User: The target is a helix-turn-helix DNA binding domain protein from unclassified Caudoviricetes.

Target sequence: MDQPVTPVVSAAFDNPEEGTTATVDRLVMAASYWKISDSALRTLIYLTALACSSDKVISMTVPTADLDELERRGLARRDASRSDRVVLL

Starting minibinder: NEKKEEIEMEEDELQKVLDKIYKPYKKVMDEINEKFEDKLKDADDEDREKIIEEMKKELREKFMKIMFEEMKKGFQELIDKKEEEEEN

Here is the predicted structure of the unmutated complex.
Amino acid sequence: MDQPVTPVVSAAFDNPEEGTTATVDRLVMAASYWKISDSALRTLIYLTALACSSDKVISMTVPTADLDELERRGLARRDASRSDRVVLL
Amino acid sequence: NEKKEEIEMEEDELQKVLDKIYKPYKKVMDEINEKFEDKLKDADDEDREKIIEEMKKELREKFMKIMFEEMKKGFQELIDKKEEEEEN
Repeated sequence: MDQPVTPVVSAAFDNPEEGTTATVDRLVMAASYWKISDSALRTLIYLTALACSSDKVISMTVPTADLDELERRGLARRDASRSDRVVLL
Repeated sequence: NEKKEEIEMEEDELQKVLDKIYKPYKKVMDEINEKFEDKLKDADDEDREKIIEEMKKELREKFMKIMFEEMKKGFQELIDKKEEEEEN
């Protein structure tokens, strides 16, 4: 039985003026403070890379449970108007 | 307003690029977590916050260059490969 997956085509930072410092802080909170699962961390790194890609659209699916875990920790959320877009918090 | 160029890529190729970014990050984070694990176990709340800030500082120093350079290179490699396929 396959796990549920969510298509993602874009990601963005909630604060568009965020730089590499906020990105690193988010990753440290995820991996060292919250110690999220390895799957969710991999998904967070994917979303971060997508958000840094500027004008490119690269589509992929991610496990829905990973997005749920990220949302539970306040690290990301799915856009209410476009479920294939993720906002990094 | 955002300009978009769609890149259609097989999931296997994308996963290979993501693994190139993820694996170095994971290695650094495991090293940092192991280094600070005993300190965190013994820390009260005040010391714990201080230790987390030390961990953030160490990750910034080790990862800023690697993560953003490898992330940009990995995506540029995908773009270059896609453009070569279109040329053929």

All structures and binding effects here are computed, with no experimental test behind them.

The first trial is E5R+K26N in the binder. E5, in a loop, forms a salt bridge with target K56 and a backbone hydrogen bond with V57, while K26 in helix 1 grazes target D38 and L41. What happens?

Reply: The pair is predicted to weaken binding, so the starting design remains the current lead. No reliable pose emerges. Placing a positive charge beside target K56 is a plausible cause, though K26N may contribute.

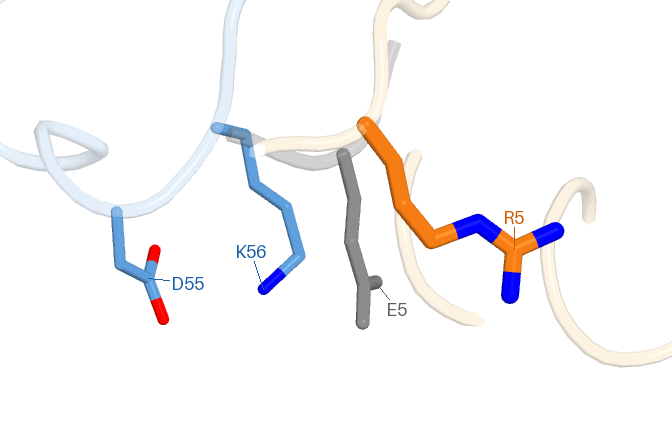
E5R near target D55 and K56, with the old side chain gray, the new one orange and target residues blue. Here and below, any dashes link polar atoms that lie close in one sampled model; the description keeps to bonds found in a majority of the models.

User: What about M55A+L59K in helix 2? M55 rests on target S32, and L59 on target V24 and V28.

Reply: This is computed to be unfavorable and is dropped. The binder's placement becomes uncertain, perhaps because lysine brings a charge against two valines while alanine offers less packing surface.

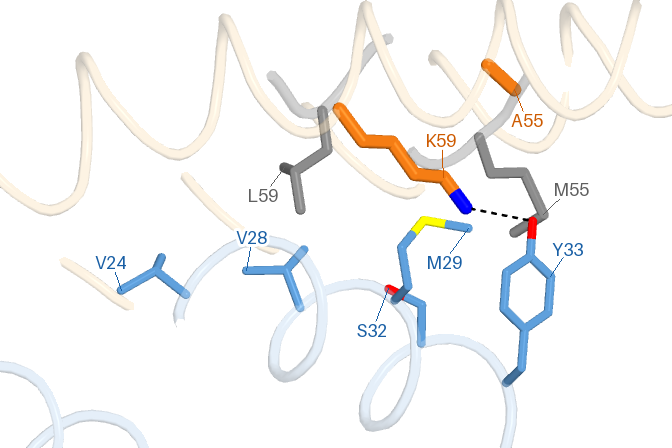
M55A+L59K beside target V24, V28 and S32.

User: Next is Y25W+M29S. Binder Y25 hydrogen-bonds to the backbone of target L27 and touches L27, L41 and I45. Binder M29 meets target A31.

Reply: These mutations are expected to hurt, and the current lead stands. There is no dependable pose to inspect, but tryptophan may be too bulky here, or serine too small to cover A31.

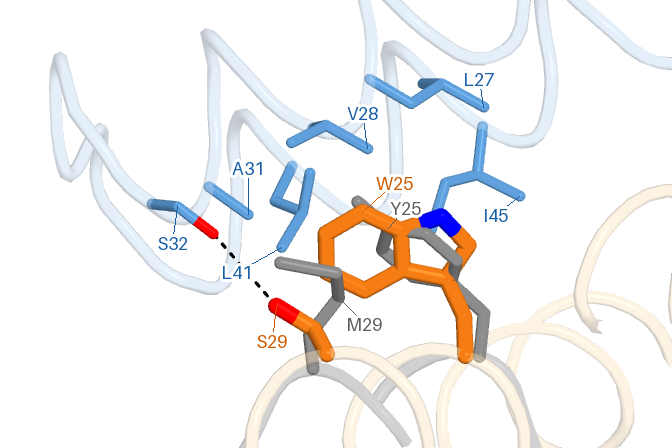
Y25W+M29S among target L27, A31, L41 and I45.

User: And M29N+L59I, changing the binder residues against target A31 and against V24 and V28, respectively?

Reply: It is inferior by the score and is set aside. Without a settled pose, contacts cannot explain why. Isoleucine keeps position 59 hydrophobic, so its branched shape or the shorter, polar asparagine could be responsible.

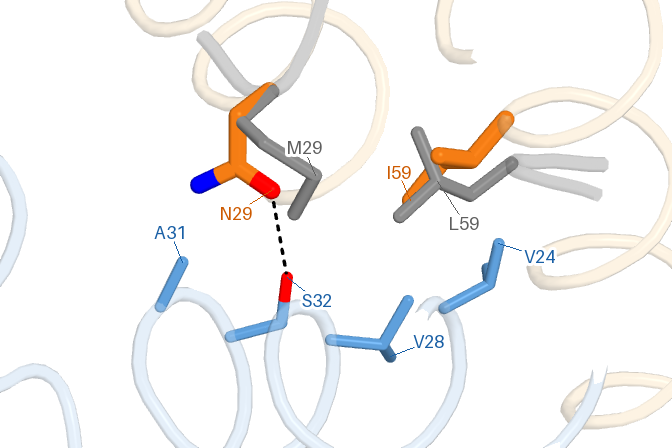
M29N+L59I near target V24, V28 and A31.

User: How does N33S+K56L fare? Binder N33 hydrogen-bonds to target S32, and binder K56 lies against target D25, V28 and M29.

Reply: It is predicted to destabilize the complex and is not kept. The binding arrangement is unresolved. Serine may fall short of S32, but the two mutations' effects cannot be separated.

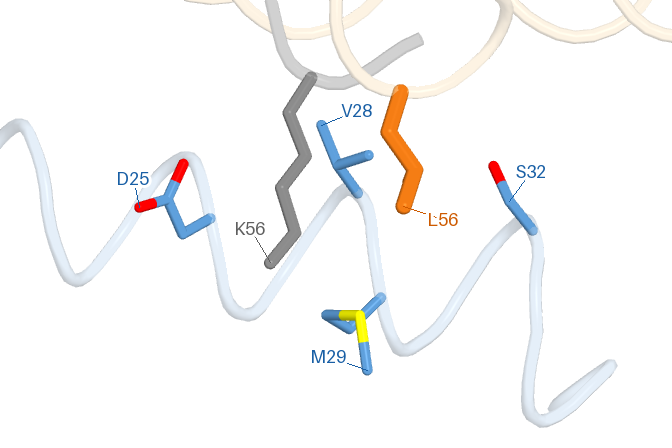
Binder K56L beside target D25, V28 and M29.

User: Consider E2R+R48Q. Binder E2 has no lasting contact, and R48 only brushes target Y33.

Reply: The change is computed to be unfavorable, leaving the starting design in place. No trustworthy pose results, and such sparse original contacts offer no explanation.

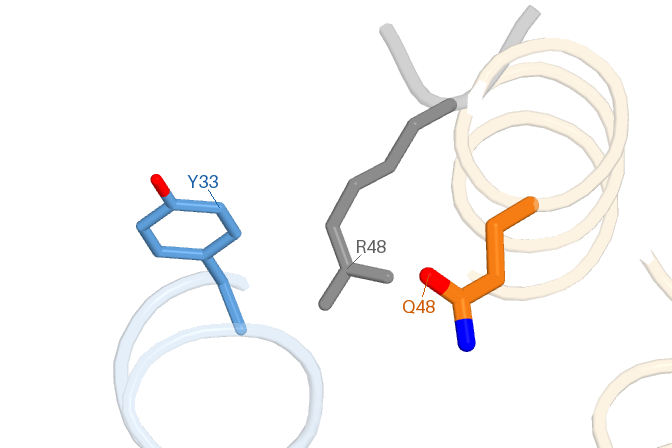
R48Q next to target Y33.

User: What about Q15F+L59Y? Binder Q15 grazes target R42, and L59 sits on target V24 and V28.

Reply: This pair is predicted to strengthen binding and becomes the current lead. F15 lies against target Y46 and M60, while Y59 retains both valines. Binder D19 and Y22 also engage Y46, although Y22 leaves target L41 and binder N33 loses its packing against S32. The new aromatic packing around Y46 is a likely benefit, but neither mutation is tested alone.

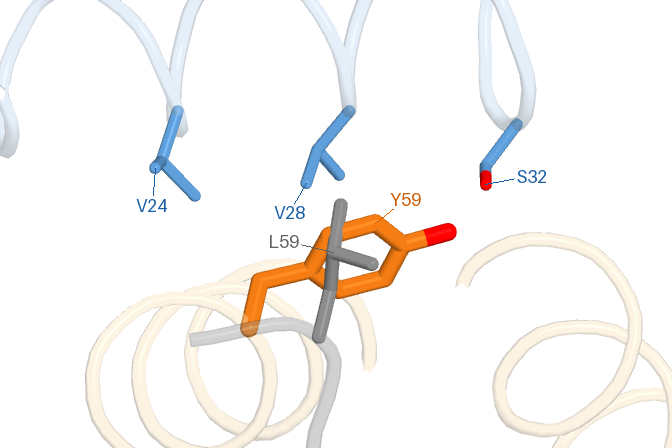
L59Y with target V24, V28 and S32.

User: Next is Y22W+F68Y. Binder Y22 touches target R42, I45 and Y46, and F68 touches target T20.

Reply: The result is about level by the score, so the current lead stays. W22 keeps those neighbors and adds target L41, and binder Y25 and M55 gain contacts. However, Y68 hardly reaches T20, and Y59 loses target V24. The gains and losses may cancel.

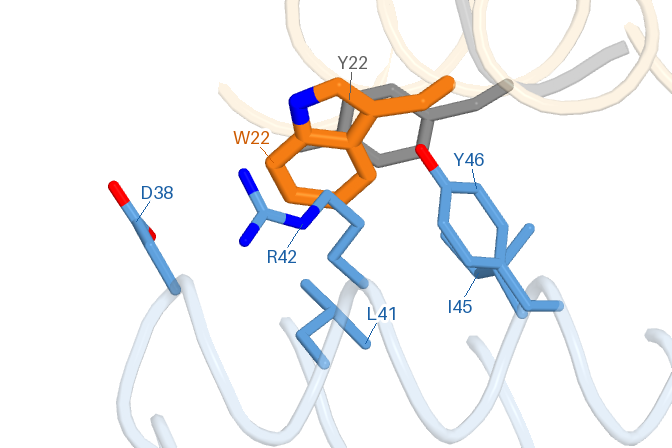
Y22W among target L41, R42, I45 and Y46.

User: And M29H+M67L? Binder M29 now contacts target A31 and L41, while M67 contacts target T23.

Reply: Together they are expected to help, and both carry forward. H29 only skims target S32, while L67 settles against target V24. Binder Y25 trades target L27 for L41, N33 loses its hydrogen bond to S32, and Y59 leaves V24. Leucine may suit that valine, but these mixed changes do not clearly explain the gain.

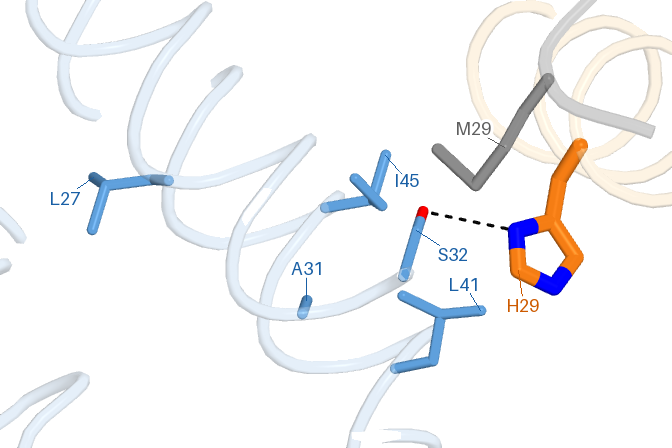
Binder M29H near target A31, S32 and L41.

User: What does L18A+Y22N do? Binder L18 lies against target Y46 and M60, and Y22 against target R42, I45 and Y46.

Reply: It is predicted to weaken binding greatly and is discarded. No convincing pose remains. Shrinking both side chains probably strips away much of the nonpolar surface covering I45, Y46 and M60.

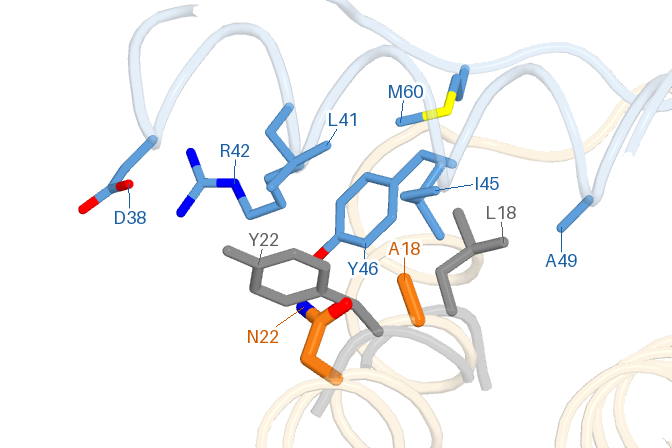
L18A+Y22N laid onto the earlier design's pose, with target R42, I45, Y46 and M60.

User: Consider Y25M+K56L. Binder Y25 now touches target V28, L41 and I45, and binder K56 touches target M29.

Reply: This is predicted to stabilize the complex and becomes the current lead. M25 nestles against target L27 and I45, while L56 just brushes target V28 and S32. Binder K26 gains a salt bridge to target D38 and Y59 reaches target A31, though binder L14 and M64 lose target M60 and T21, respectively. Flexible methionine may let the helices seat differently. K56L also appears in an unfavorable pair, so its partner mutation or the surrounding sequence seems to matter.

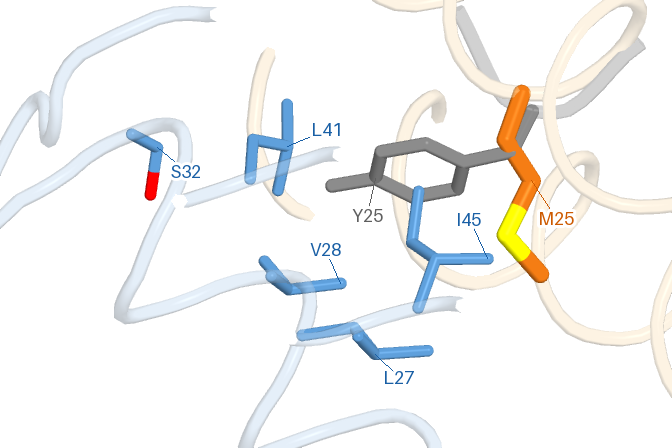
Y25M beside target L27, V28, L41 and I45.

User: How about E5D+I79V? Binder E5 still bonds to target K56 and V57, and I79 rests on target K56 and I58.

Reply: The effect is computed to be roughly neutral, and neither is adopted. D5 preserves the salt bridge and backbone hydrogen bond, while V79 touches only K56. Shorter side chains of similar chemistry appear tolerable here.

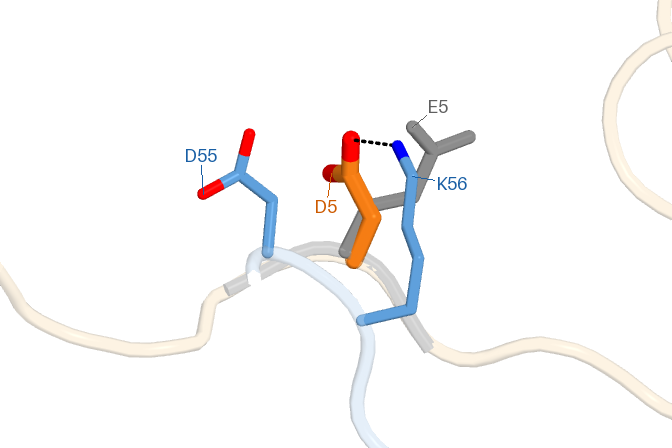
E5D near target D55 and K56.

User: Next is K26Q+Y59F. Binder K26 pairs with target D38, and Y59 covers target V28, A31 and S32.

Reply: This variant is far inferior by the score, so the current lead holds. Its pose is uncertain. Glutamine cannot form the salt bridge, and phenylalanine lacks a hydroxyl that may suit the polar edge near S32. Either loss could matter.

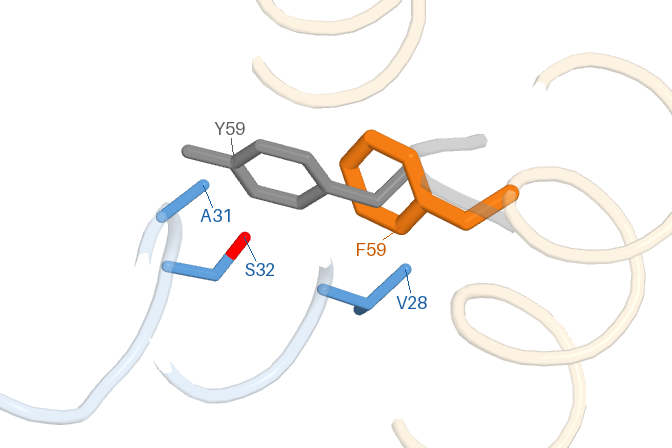
Y59F against target V28, A31 and S32.

User: And E5K+I7T? Both binder residues form backbone hydrogen bonds with target V57. E5 also makes its salt bridge to target K56, which I7 leans against.

Reply: The pair is expected to hurt and is not retained. Neither new residue keeps a stable contact, binder E6 leaves V57, and binder E83 loses its salt bridge to K56. Charge repulsion and reduced hydrophobic packing probably release the loop, taking its backbone bonds along.

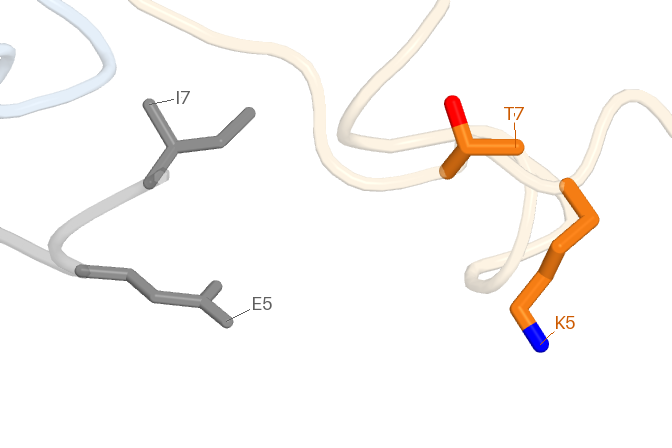
E5K+I7T with the old binder laid onto the new pose and no target residue close enough to draw.

User: What about L14F+E83V? Binder L14 touches target I58, and E83 forms a salt bridge with target K56.

Reply: It is predicted to destabilize the complex severely and is rejected. The binder cannot be placed reliably. Phenylalanine may crowd I58, while valine removes a charge partner for K56.

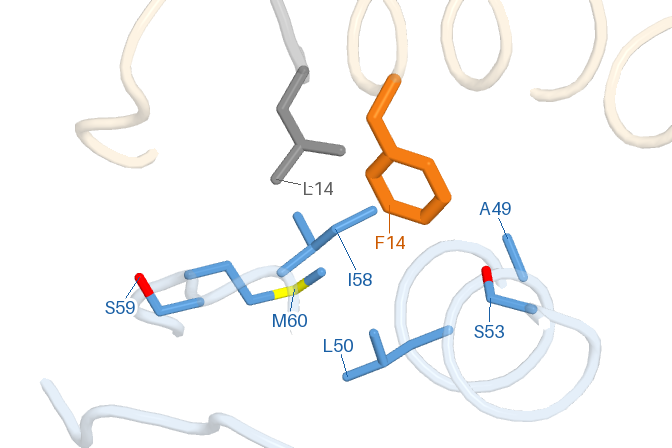
L14F near target L50, I58 and M60.

User: Consider M25Q+K72E. Binder M25 contacts target L27 and I45, while K72 scarcely reaches target T20.

Reply: This is computed to be strongly unfavorable, and the current lead stays. Q25 keeps I45 but loses L27, E72 has no persistent contact, and binder Y59 loses target S32. A polar amide probably suits this hydrophobic patch poorly, although the charge reversal may contribute.

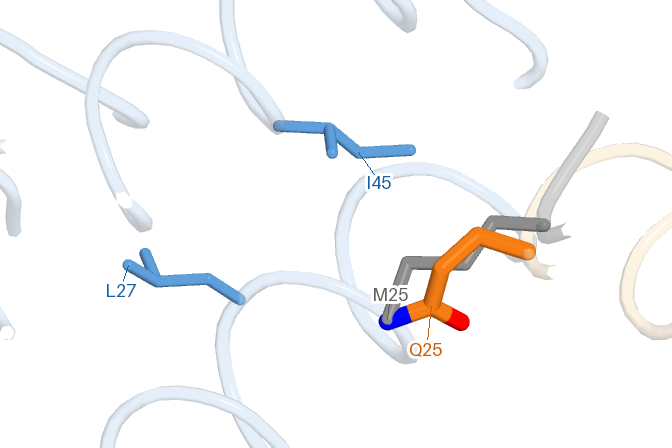
M25Q beside target L27 and I45.

User: How does M9I+Q76Y fare? Neither binder residue has a steady contact with the target.

Reply: It is superior by the score and becomes the current lead. I9, in the loop, packs against target I58, while Y76 in helix 2 lightly touches target C52. Added hydrophobic cover for I58 is a plausible reason, though the credit cannot be divided.

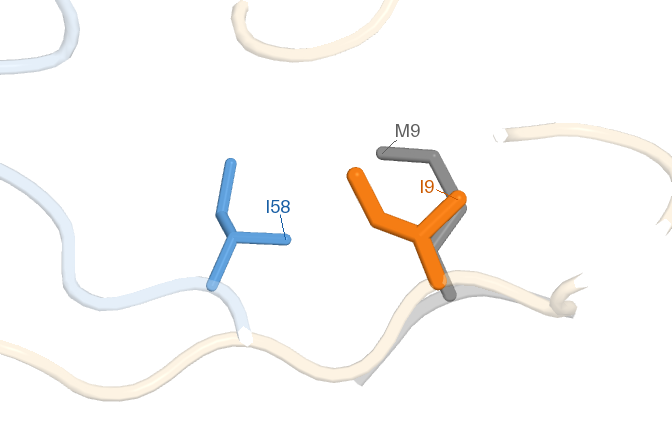
M9I next to target I58.

User: Which design is best overall?

Reply: The current lead, carrying M9I+Q15F+Y25M+M29H+K56L+L59Y+M67L+Q76Y, is far superior to the start by the score, and its interface is predicted with confidence.

Final sequence: NEKKEEIEIEEDELFKVLDKIYKPMKKVHDEINEKFEDKLKDADDEDREKIIEEMLKEYREKFMKILFEEMKKGFYELIDKKEEEEEN

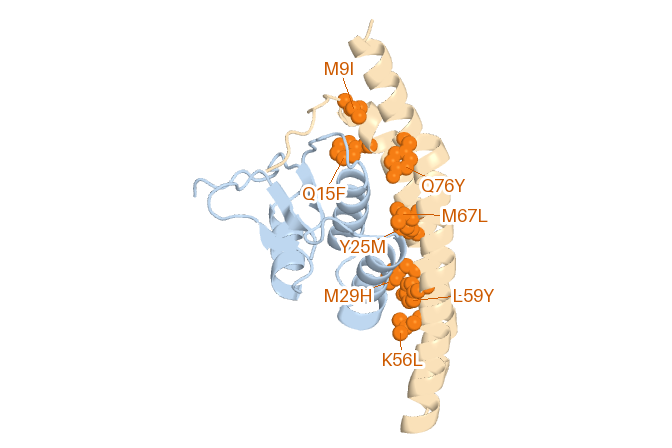
The final complex, with the target pale blue, the binder pale orange and side chains that differ from the start as orange spheres.

User: What does this target want from a binder?

Reply: The predictions favor broad hydrophobic packing bordered by matched charges, though paired mutations leave individual roles inferred. On binder helix 1, F15 and L18 cover target Y46 and M60, a large aromatic at 22 meets target R42 and I45, and flexible, nonpolar M25 fits target L27 and I45. On helix 2, tyrosine at 59 spans target V28, A31 and S32, with binder F63, M64, M71 and F75 extending the nonpolar face. Aliphatic residues at binder positions 7, 9, 14 and 79 surround target I58, beside the loop's backbone bonds to target V57.

Around that core, the favored binder has acidic residues at 5 and 83 for target K56, lysine at 26 for target D38, and arginine at 60 for target D25. The predictions argue against a positive charge at binder position 5, small residues at 18 and 22, glutamine or tryptophan at 25, lysine at 59, and extra bulk at 14. They also favor keeping the Y59 hydroxyl and the salt bridges at the rim.